The target was a macro domain-containing protein from Ruminococcus albus, with the sequence: MKNMIILKGDLLETPFEIIAHQVNCQGKMASGVAKQIRKKFPWAYSDYMSALEQHGADFMFGKSQIINQNGHTIFNIFGQYNYGYDGKQYTSYEDLESGFVEAINNYRKNIDIDISTQITVTIPYKIGCDRGGGDWSIVKAILESIEKLFNVVFVAYKLEQ

The starting design was an 81-residue minibinder: KELTEEEKEDLAEKKKEIKIARKKIVPAFKANGVPEKEIEKFLKYAAEFIETGNALEVALKLADLYLNQFKRKRARKEKKQ

Backbone model:
């Protein structure tokens, strides 16, 4: 079985179309990768806020958004309900998985391709594991299962500090 | 200001790897119809990628994934026409 591709680089400079990240259901993209995505792709932030305003947190939890503009596609994955800066776990593994699967399936539907067509999804290294408080070994295993079951290649960008 | 001998050797090795990447990527991209402007853009990314310290083999894997993306987008464009 192939391992997830983990590399050094800036996710926001990827040559690949699809950038996925985890969002909360409380309308905040104020820190970490989410803040940088808000700055570079403000239209993804606008749609994130509009969805929460229209549908509410309970509806969006475990779901996803696909926002396509200017040759970029952003997946907002609603894998956490709340947020915090206290080190607690806010990431729901089940809802993170559900959100990713939904986004992948809907993306394929939107562009009229099926599972036989492999797609590349770029993500931040340790998605859901910093402020979300998730365990990377668990999140990585979930994503590698998605690679196998849904014919996806994840490329995780590790920003060196 | 002046680089150490170790730093000079590292830079020379990265320059060699960038040349290898170009020699492998360009023919593969041209054979698949990637426009020259897009090839140049990807080669710039690949060079920066190697300079950041990523392995040549990873850069070549990214080139293969990029070709898959290019083919998918081209097929979709032709379907819409």
């Amino acid at each position: 079985m192939k391992n997830m591709i983990i590399l050094k680089g800036d996710l926001l400079e990827t040559p690949f179309e699809i950038i996925a990240h985890q969002v909360n259901c409380q309308g905040k993209m104020a820190s970490g990768v989410a803040k940088q995505i808000r700055k570079k792709f403000p239209w993804a932030y606008s749609d994130y806020m509009s969805a929460l305003e229209q549908h509410g947190a309970d509806f969006m939890f475990g779901k996803s958004q696909i926002i396509n503009q200017n040759g970029h596609t952003i997946f907002n994955i609603f894998g956490q309900y709340n947020y915090g800066y206290d080190g607690k776990q806010y990431t729901s593994y089940e809802d993170l998985e559900s959100g990713f699967v939904e986004a992948i399936n809907n993306y394929r539907k939107n562009i009229d391709i099926d599972i036989s067509t492999q797609i590349t999804v770029t993500i931040p290294y340790k998605i859901g594991c910093d402020r979300g408080g998730g365990d990377w070994s668990i999140v990585k295993a979930i994503l590698e299962s998605i690679e196998k079951l849904f014919n996806v290649v994840f490329v995780a960008y590790k920003l060196e500090q | 200001k002046e680089l150490t001998e170790e730093e000079k050797e590292d830079l020379a090795e990265k320059k060699k790897e960038i040349k290898i990447a170009r020699k492998k990527i360009v023919p593969a991209f041209k054979a698949n119809g990637v426009p020259e402007k897009e090839i140049e853009k990807f080669l710039k990314y690949a060079a920066e990628f190697i300079e950041t310290g990523n392995a040549l083999e990873v850069a070549l894997k990214l080139a293969d994934l990029y070709l898959n993306q290019f083919k998918r987008k081209r097929a979709r464009k032709e379907k819409k026409q």

The site combined strand residues of the target, including Leu7, Lys8, Val153 and Tyr157, with a loop carrying Pro15, Phe16 and Glu17. The binder's second and third helices lay across this surface, the third reaching target Ile111. Each step was compared with the best design so far, termed the reference. All structures and binding effects were computed, and only experiments could confirm them.

The first step, p.Leu65Asn in the binder's third helix, reduced predicted binding. Leucine had rested against target Phe16 and Val153, whereas asparagine hydrogen-bonded to target Gln118 and Thr120. The pose shifted, and binder Asn54 lost its hold on target Lys8. The new polar bonds apparently did not repay the lost hydrophobic packing.

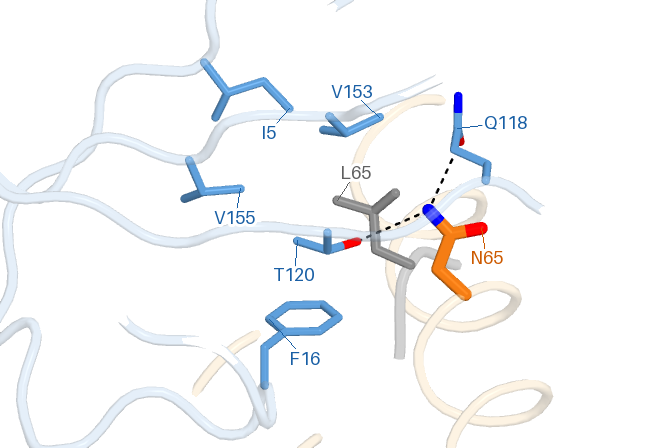
The p.Leu65Asn swap, with the old side chain in gray, the new in orange, and target residues including Phe16, Gln118, Thr120 and Val153 in blue. The close-ups each come from a single predicted structure, whose polar contacts are dashed; some don't hold up in repeat predictions, and the text doesn't count them.

Further along that helix, p.Lys73Glu had a negative predicted effect. Lysine had lain against target Glu17, so the swap brought two carboxylates close together, and their repulsion was the likely cost.

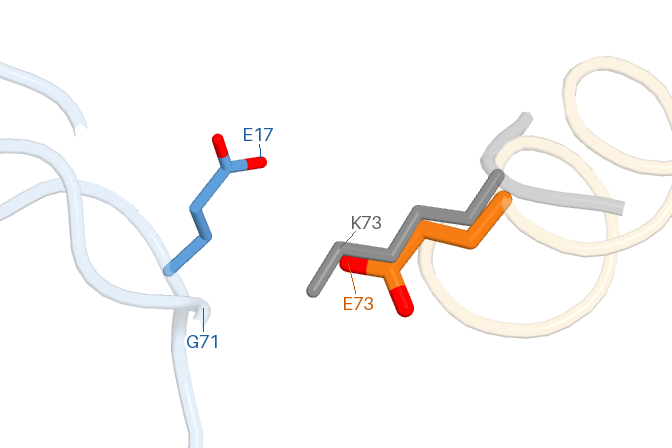
The p.Lys73Glu swap beside target Glu17 and Gly71.

With p.Leu65Gln, predicted binding was greatly reduced. No reliable pose emerged, so new contacts could not be assigned. As with asparagine, a polar amide was probably a poor substitute for leucine against target Phe16 and Val153.

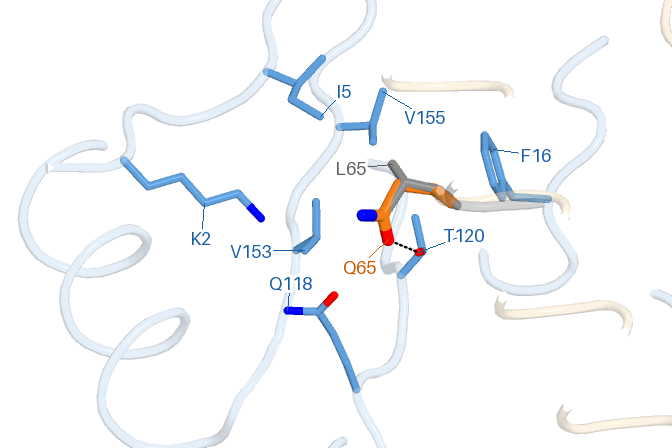
The p.Leu65Gln swap among target Phe16, Gln118, Thr120 and Val153.

The swap p.Lys73Arg left predicted binding essentially unchanged, and it was not retained. Arginine kept the positive charge but only grazed target Glu17, while binder Arg72 lost contact with target Thr117. Neither difference seemed to matter much.

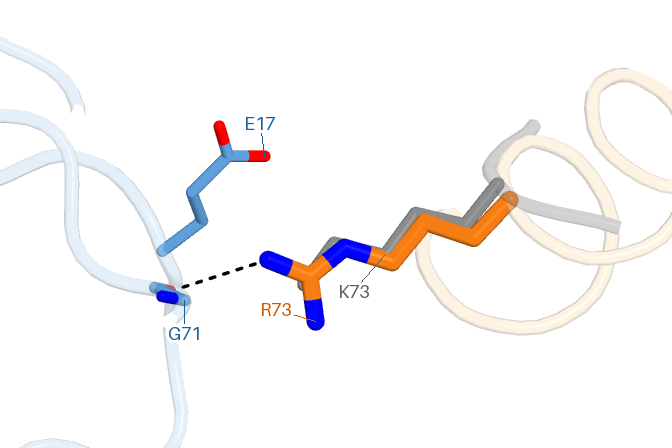
The p.Lys73Arg swap with target Glu17 and Gly71.

For p.Gln69Val, also in the third helix, the predicted effect was strongly negative. Glutamine had hydrogen-bonded to the backbone of target Pro15 and Glu17 while leaning on Phe16. Valine's short, nonpolar side chain cannot form such bonds, which may explain why the binder could no longer be placed with confidence.

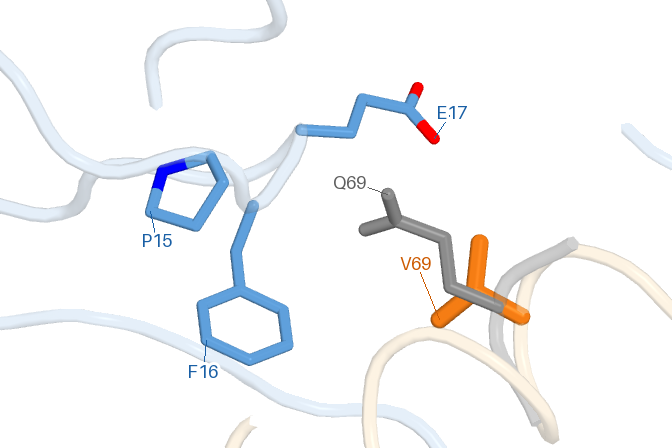
The p.Gln69Val variant laid onto the earlier pose, with target Pro15, Phe16 and Glu17.

Near the end of that helix, p.Arg76Leu was about neutral for predicted binding, and the starting design remained the reference. Leucine met target Ile111 as arginine had, suggesting that this contact did not require a charge.

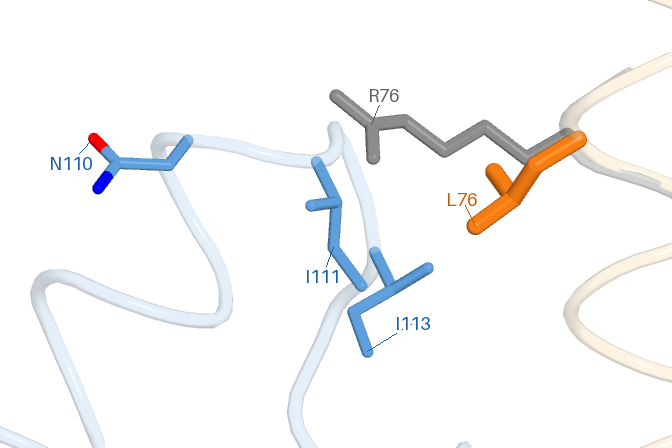
The p.Arg76Leu swap near target Asn110, Ile111 and Ile113.

In the second helix, p.Tyr45Phe improved predicted binding and gave a new reference. Tyrosine had touched target Pro15 and hydrogen-bonded to Tyr157. Without the hydroxyl, the ring nestled among target Leu7, Pro15, Phe16 and Tyr157, a largely nonpolar patch that seemed to reward packing over the hydrogen bond. The pose also shifted: binder Lys41 reached target Thr14 and Pro15, and binder Phe42 met target Phe16, although binder Asn54 and Leu62 parted from target Lys8 and Leu7, respectively.

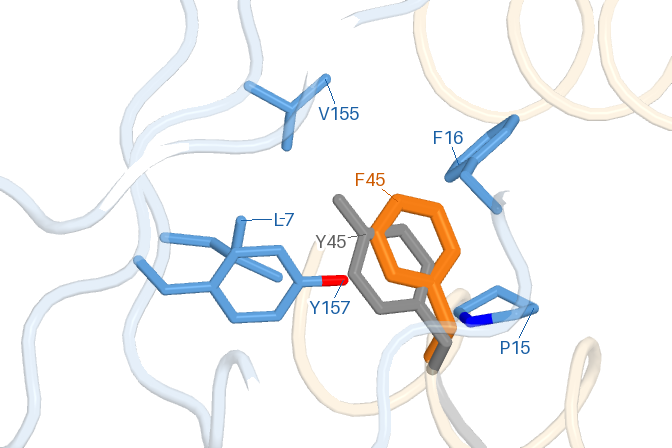
The p.Tyr45Phe swap, with the old binder laid onto the new pose, among target Leu7, Pro15, Phe16 and Tyr157.

Against this reference, the loop swap p.Thr52Asp sharply reduced predicted binding. Threonine had contacted target Leu7 and hydrogen-bonded to the backbone of Lys8. Aspartate merely lay against Lys8, without a salt bridge, and the recent gains at binder Lys41 and Phe42 disappeared. A carboxylate presumably could replace neither threonine's methyl group nor its hydroxyl, and new contacts along the third helix did not compensate.

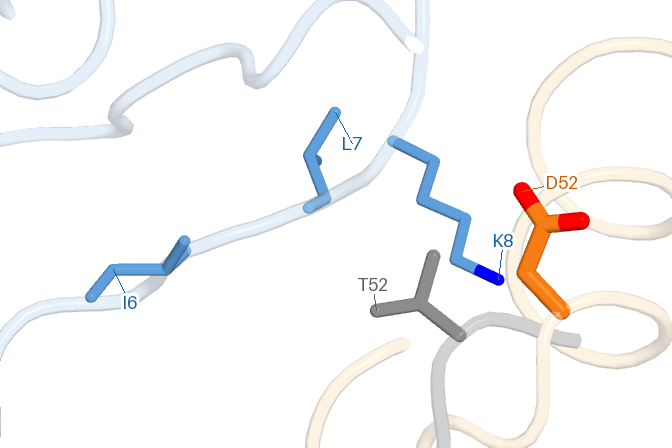
The p.Thr52Asp swap alongside target Ile6, Leu7 and Lys8.

A negative predicted effect followed p.Lys61Arg in the third helix. Lysine had lacked a steady partner, whereas arginine reached target Ile5. However, binder Lys41 lost target Thr14 and Pro15, and binder Phe42 lost target Phe16, which may have outweighed the local gain.

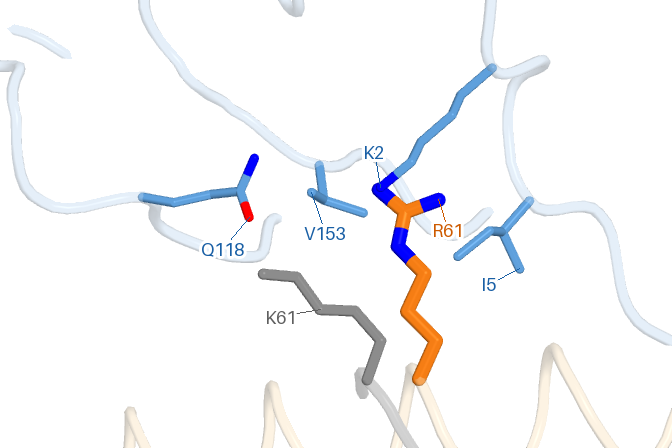
The p.Lys61Arg swap with target Lys2, Ile5, Gln118 and Val153.

Predicted binding was markedly reduced by p.Lys73His. In the current reference, lysine hydrogen-bonded to the backbone of target Gly71, and histidine bonded to target Glu17 instead. This exchange alone did not explain so large an effect.

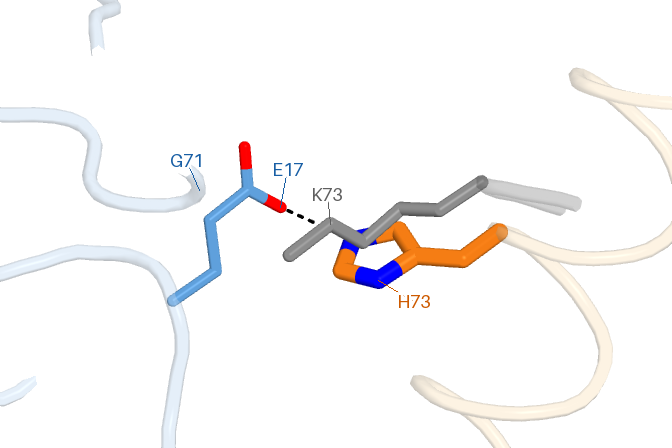
The p.Lys73His swap next to target Glu17 and Gly71.

The step p.Leu62Asp, in the same helix, had a strongly negative predicted effect. Leucine had covered target Ile5 and Phe16, and the variant yielded no dependable pose. Burying a charge against these hydrophobic residues was probably too costly.

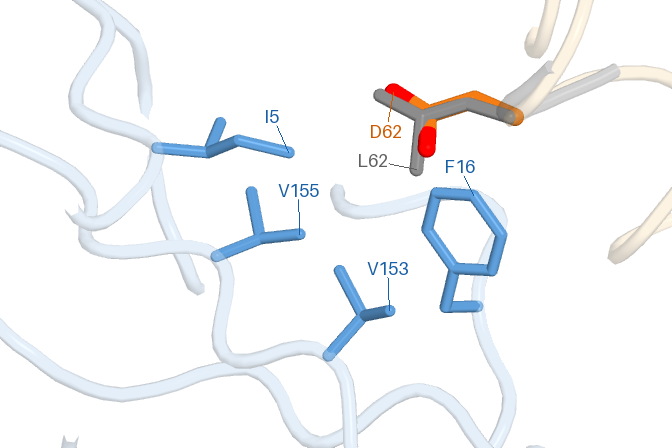
The p.Leu62Asp variant laid onto the earlier pose, with target Ile5, Phe16, Val153 and Val155.

After p.Gln69Tyr, predicted binding was much reduced. Tyrosine still touched target Glu17 but lacked glutamine's hydrogen bond to its backbone. Binder Tyr66 also lost target Phe16, and binder Lys73 lost target Gly71. Together with the valine result, this suggested that the target loop favored an amide able to bond to its backbone.

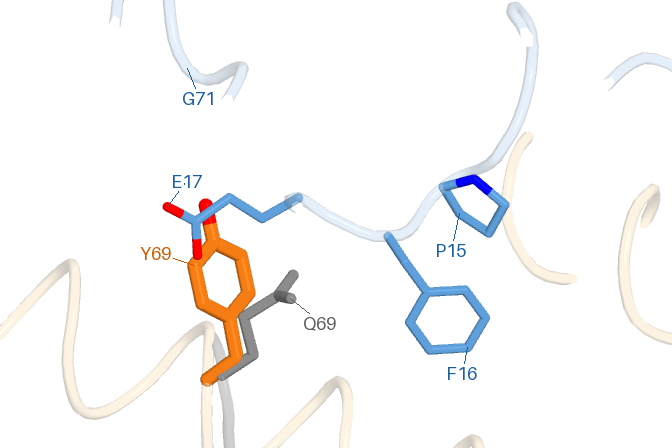
The p.Gln69Tyr swap beside target Pro15, Phe16, Glu17 and Gly71.

The predicted effect of p.Arg76Met was large and negative. Methionine preserved the contact with target Ile111, but far from the swap, binder Lys41 lost target Thr14 and Pro15, and binder Thr52 traded packing against target Leu7 for Lys8. Since leucine had been tolerated here, albeit in the earlier reference, local chemistry offered no clear explanation.

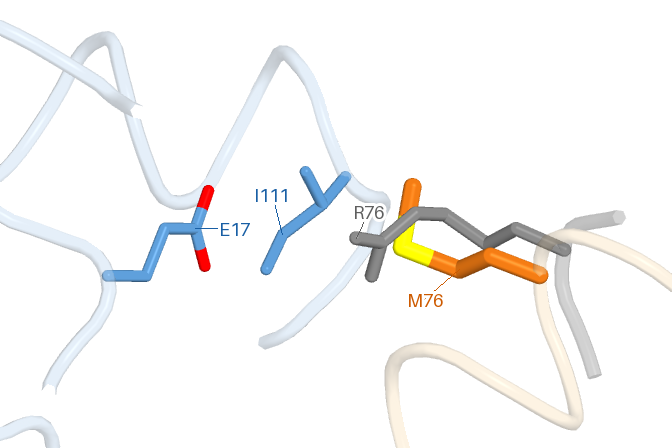
The p.Arg76Met swap with target Glu17 and Ile111.

With p.Phe49Thr in the second helix, predicted binding was greatly improved, and the variant became the reference. Phenylalanine had lain over target Ile5 and Leu7. Threonine contacted target Leu7 and Lys8, and its backbone hydrogen-bonded to that of Lys8. The smaller side chain plausibly let the main chain approach the target strand. In the shifted pose, binder Glu51 formed a salt bridge with target Lys158, and binder Leu62 and Leu65 regained target Leu7 and Phe16, respectively. Binder Lys41 and Phe42 drew away from target Pro15, and Lys41 from target Thr14, so those contacts appeared dispensable in this arrangement.

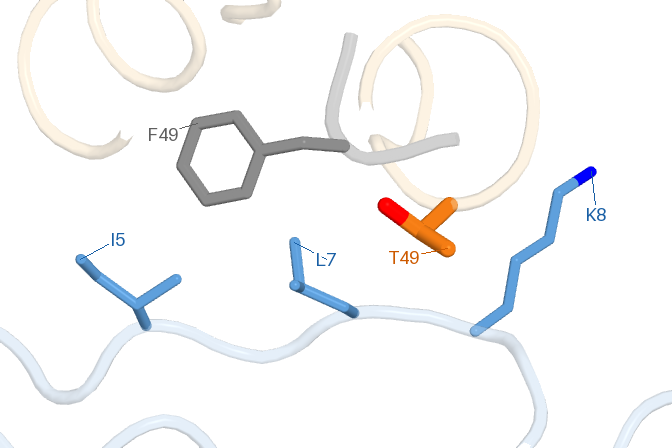
The p.Phe49Thr swap alongside target Ile5, Leu7 and Lys8.

Predicted binding was practically unchanged by p.Lys73Ala, which was not carried forward. Lysine now only brushed target Glu17 and Gly71, so little seemed to be lost when alanine made no lasting contact.

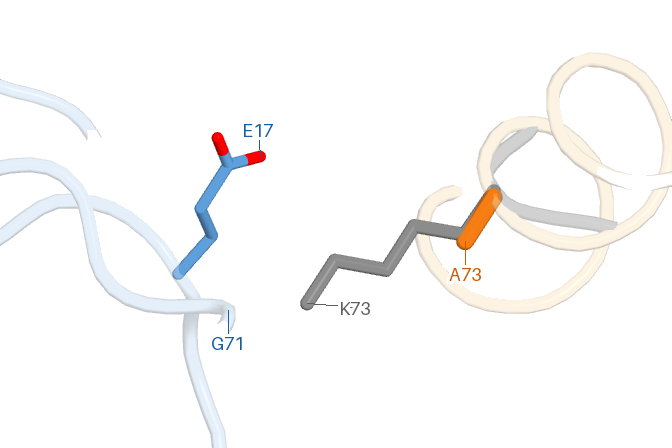
The p.Lys73Ala swap near target Glu17 and Gly71.

The best design was therefore p.Tyr45Phe + p.Phe49Thr, with a confidently modelled interface and predicted binding greatly improved over the start: KELTEEEKEDLAEKKKEIKIARKKIVPAFKANGVPEKEIEKFLKFAAETIETGNALEVALKLADLYLNQFKRKRARKEKKQ

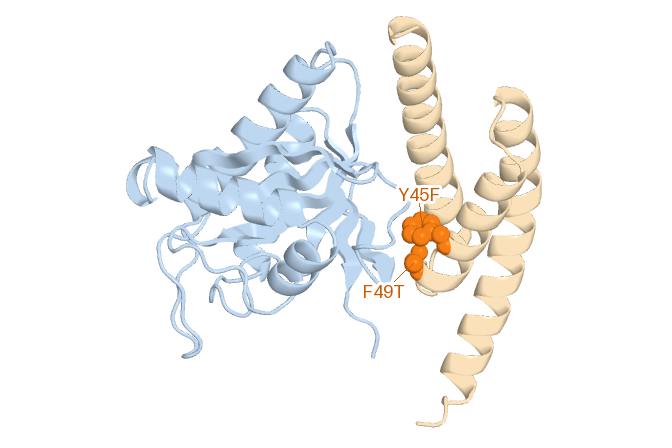
The final complex, with the target in pale blue, the binder in pale orange, and the side chains changed by p.Tyr45Phe + p.Phe49Thr as orange spheres.

Overall, the predictions favored a hydrophobic center flanked by hydrogen bonds to the target backbone. The center comprised phenylalanine at binder position 45 and leucines at 62 and 65, gathered with binder Tyr66 around target Phe16. On one flank, binder Gln69 bonded to the target's Pro15–Glu17 loop. On the other, a small residue, binder Thr49, sat close to target Lys8, with binder Glu51 paired to target Lys158. The predictions disfavored aspartate at binder positions 52 and 62, amides at 65, arginine at 61 and loss of the amide at 69. Peripheral binder positions were only selectively tolerant: 73 accepted arginine or alanine but not glutamate or histidine, and 76 accepted leucine in one reference but not methionine in another.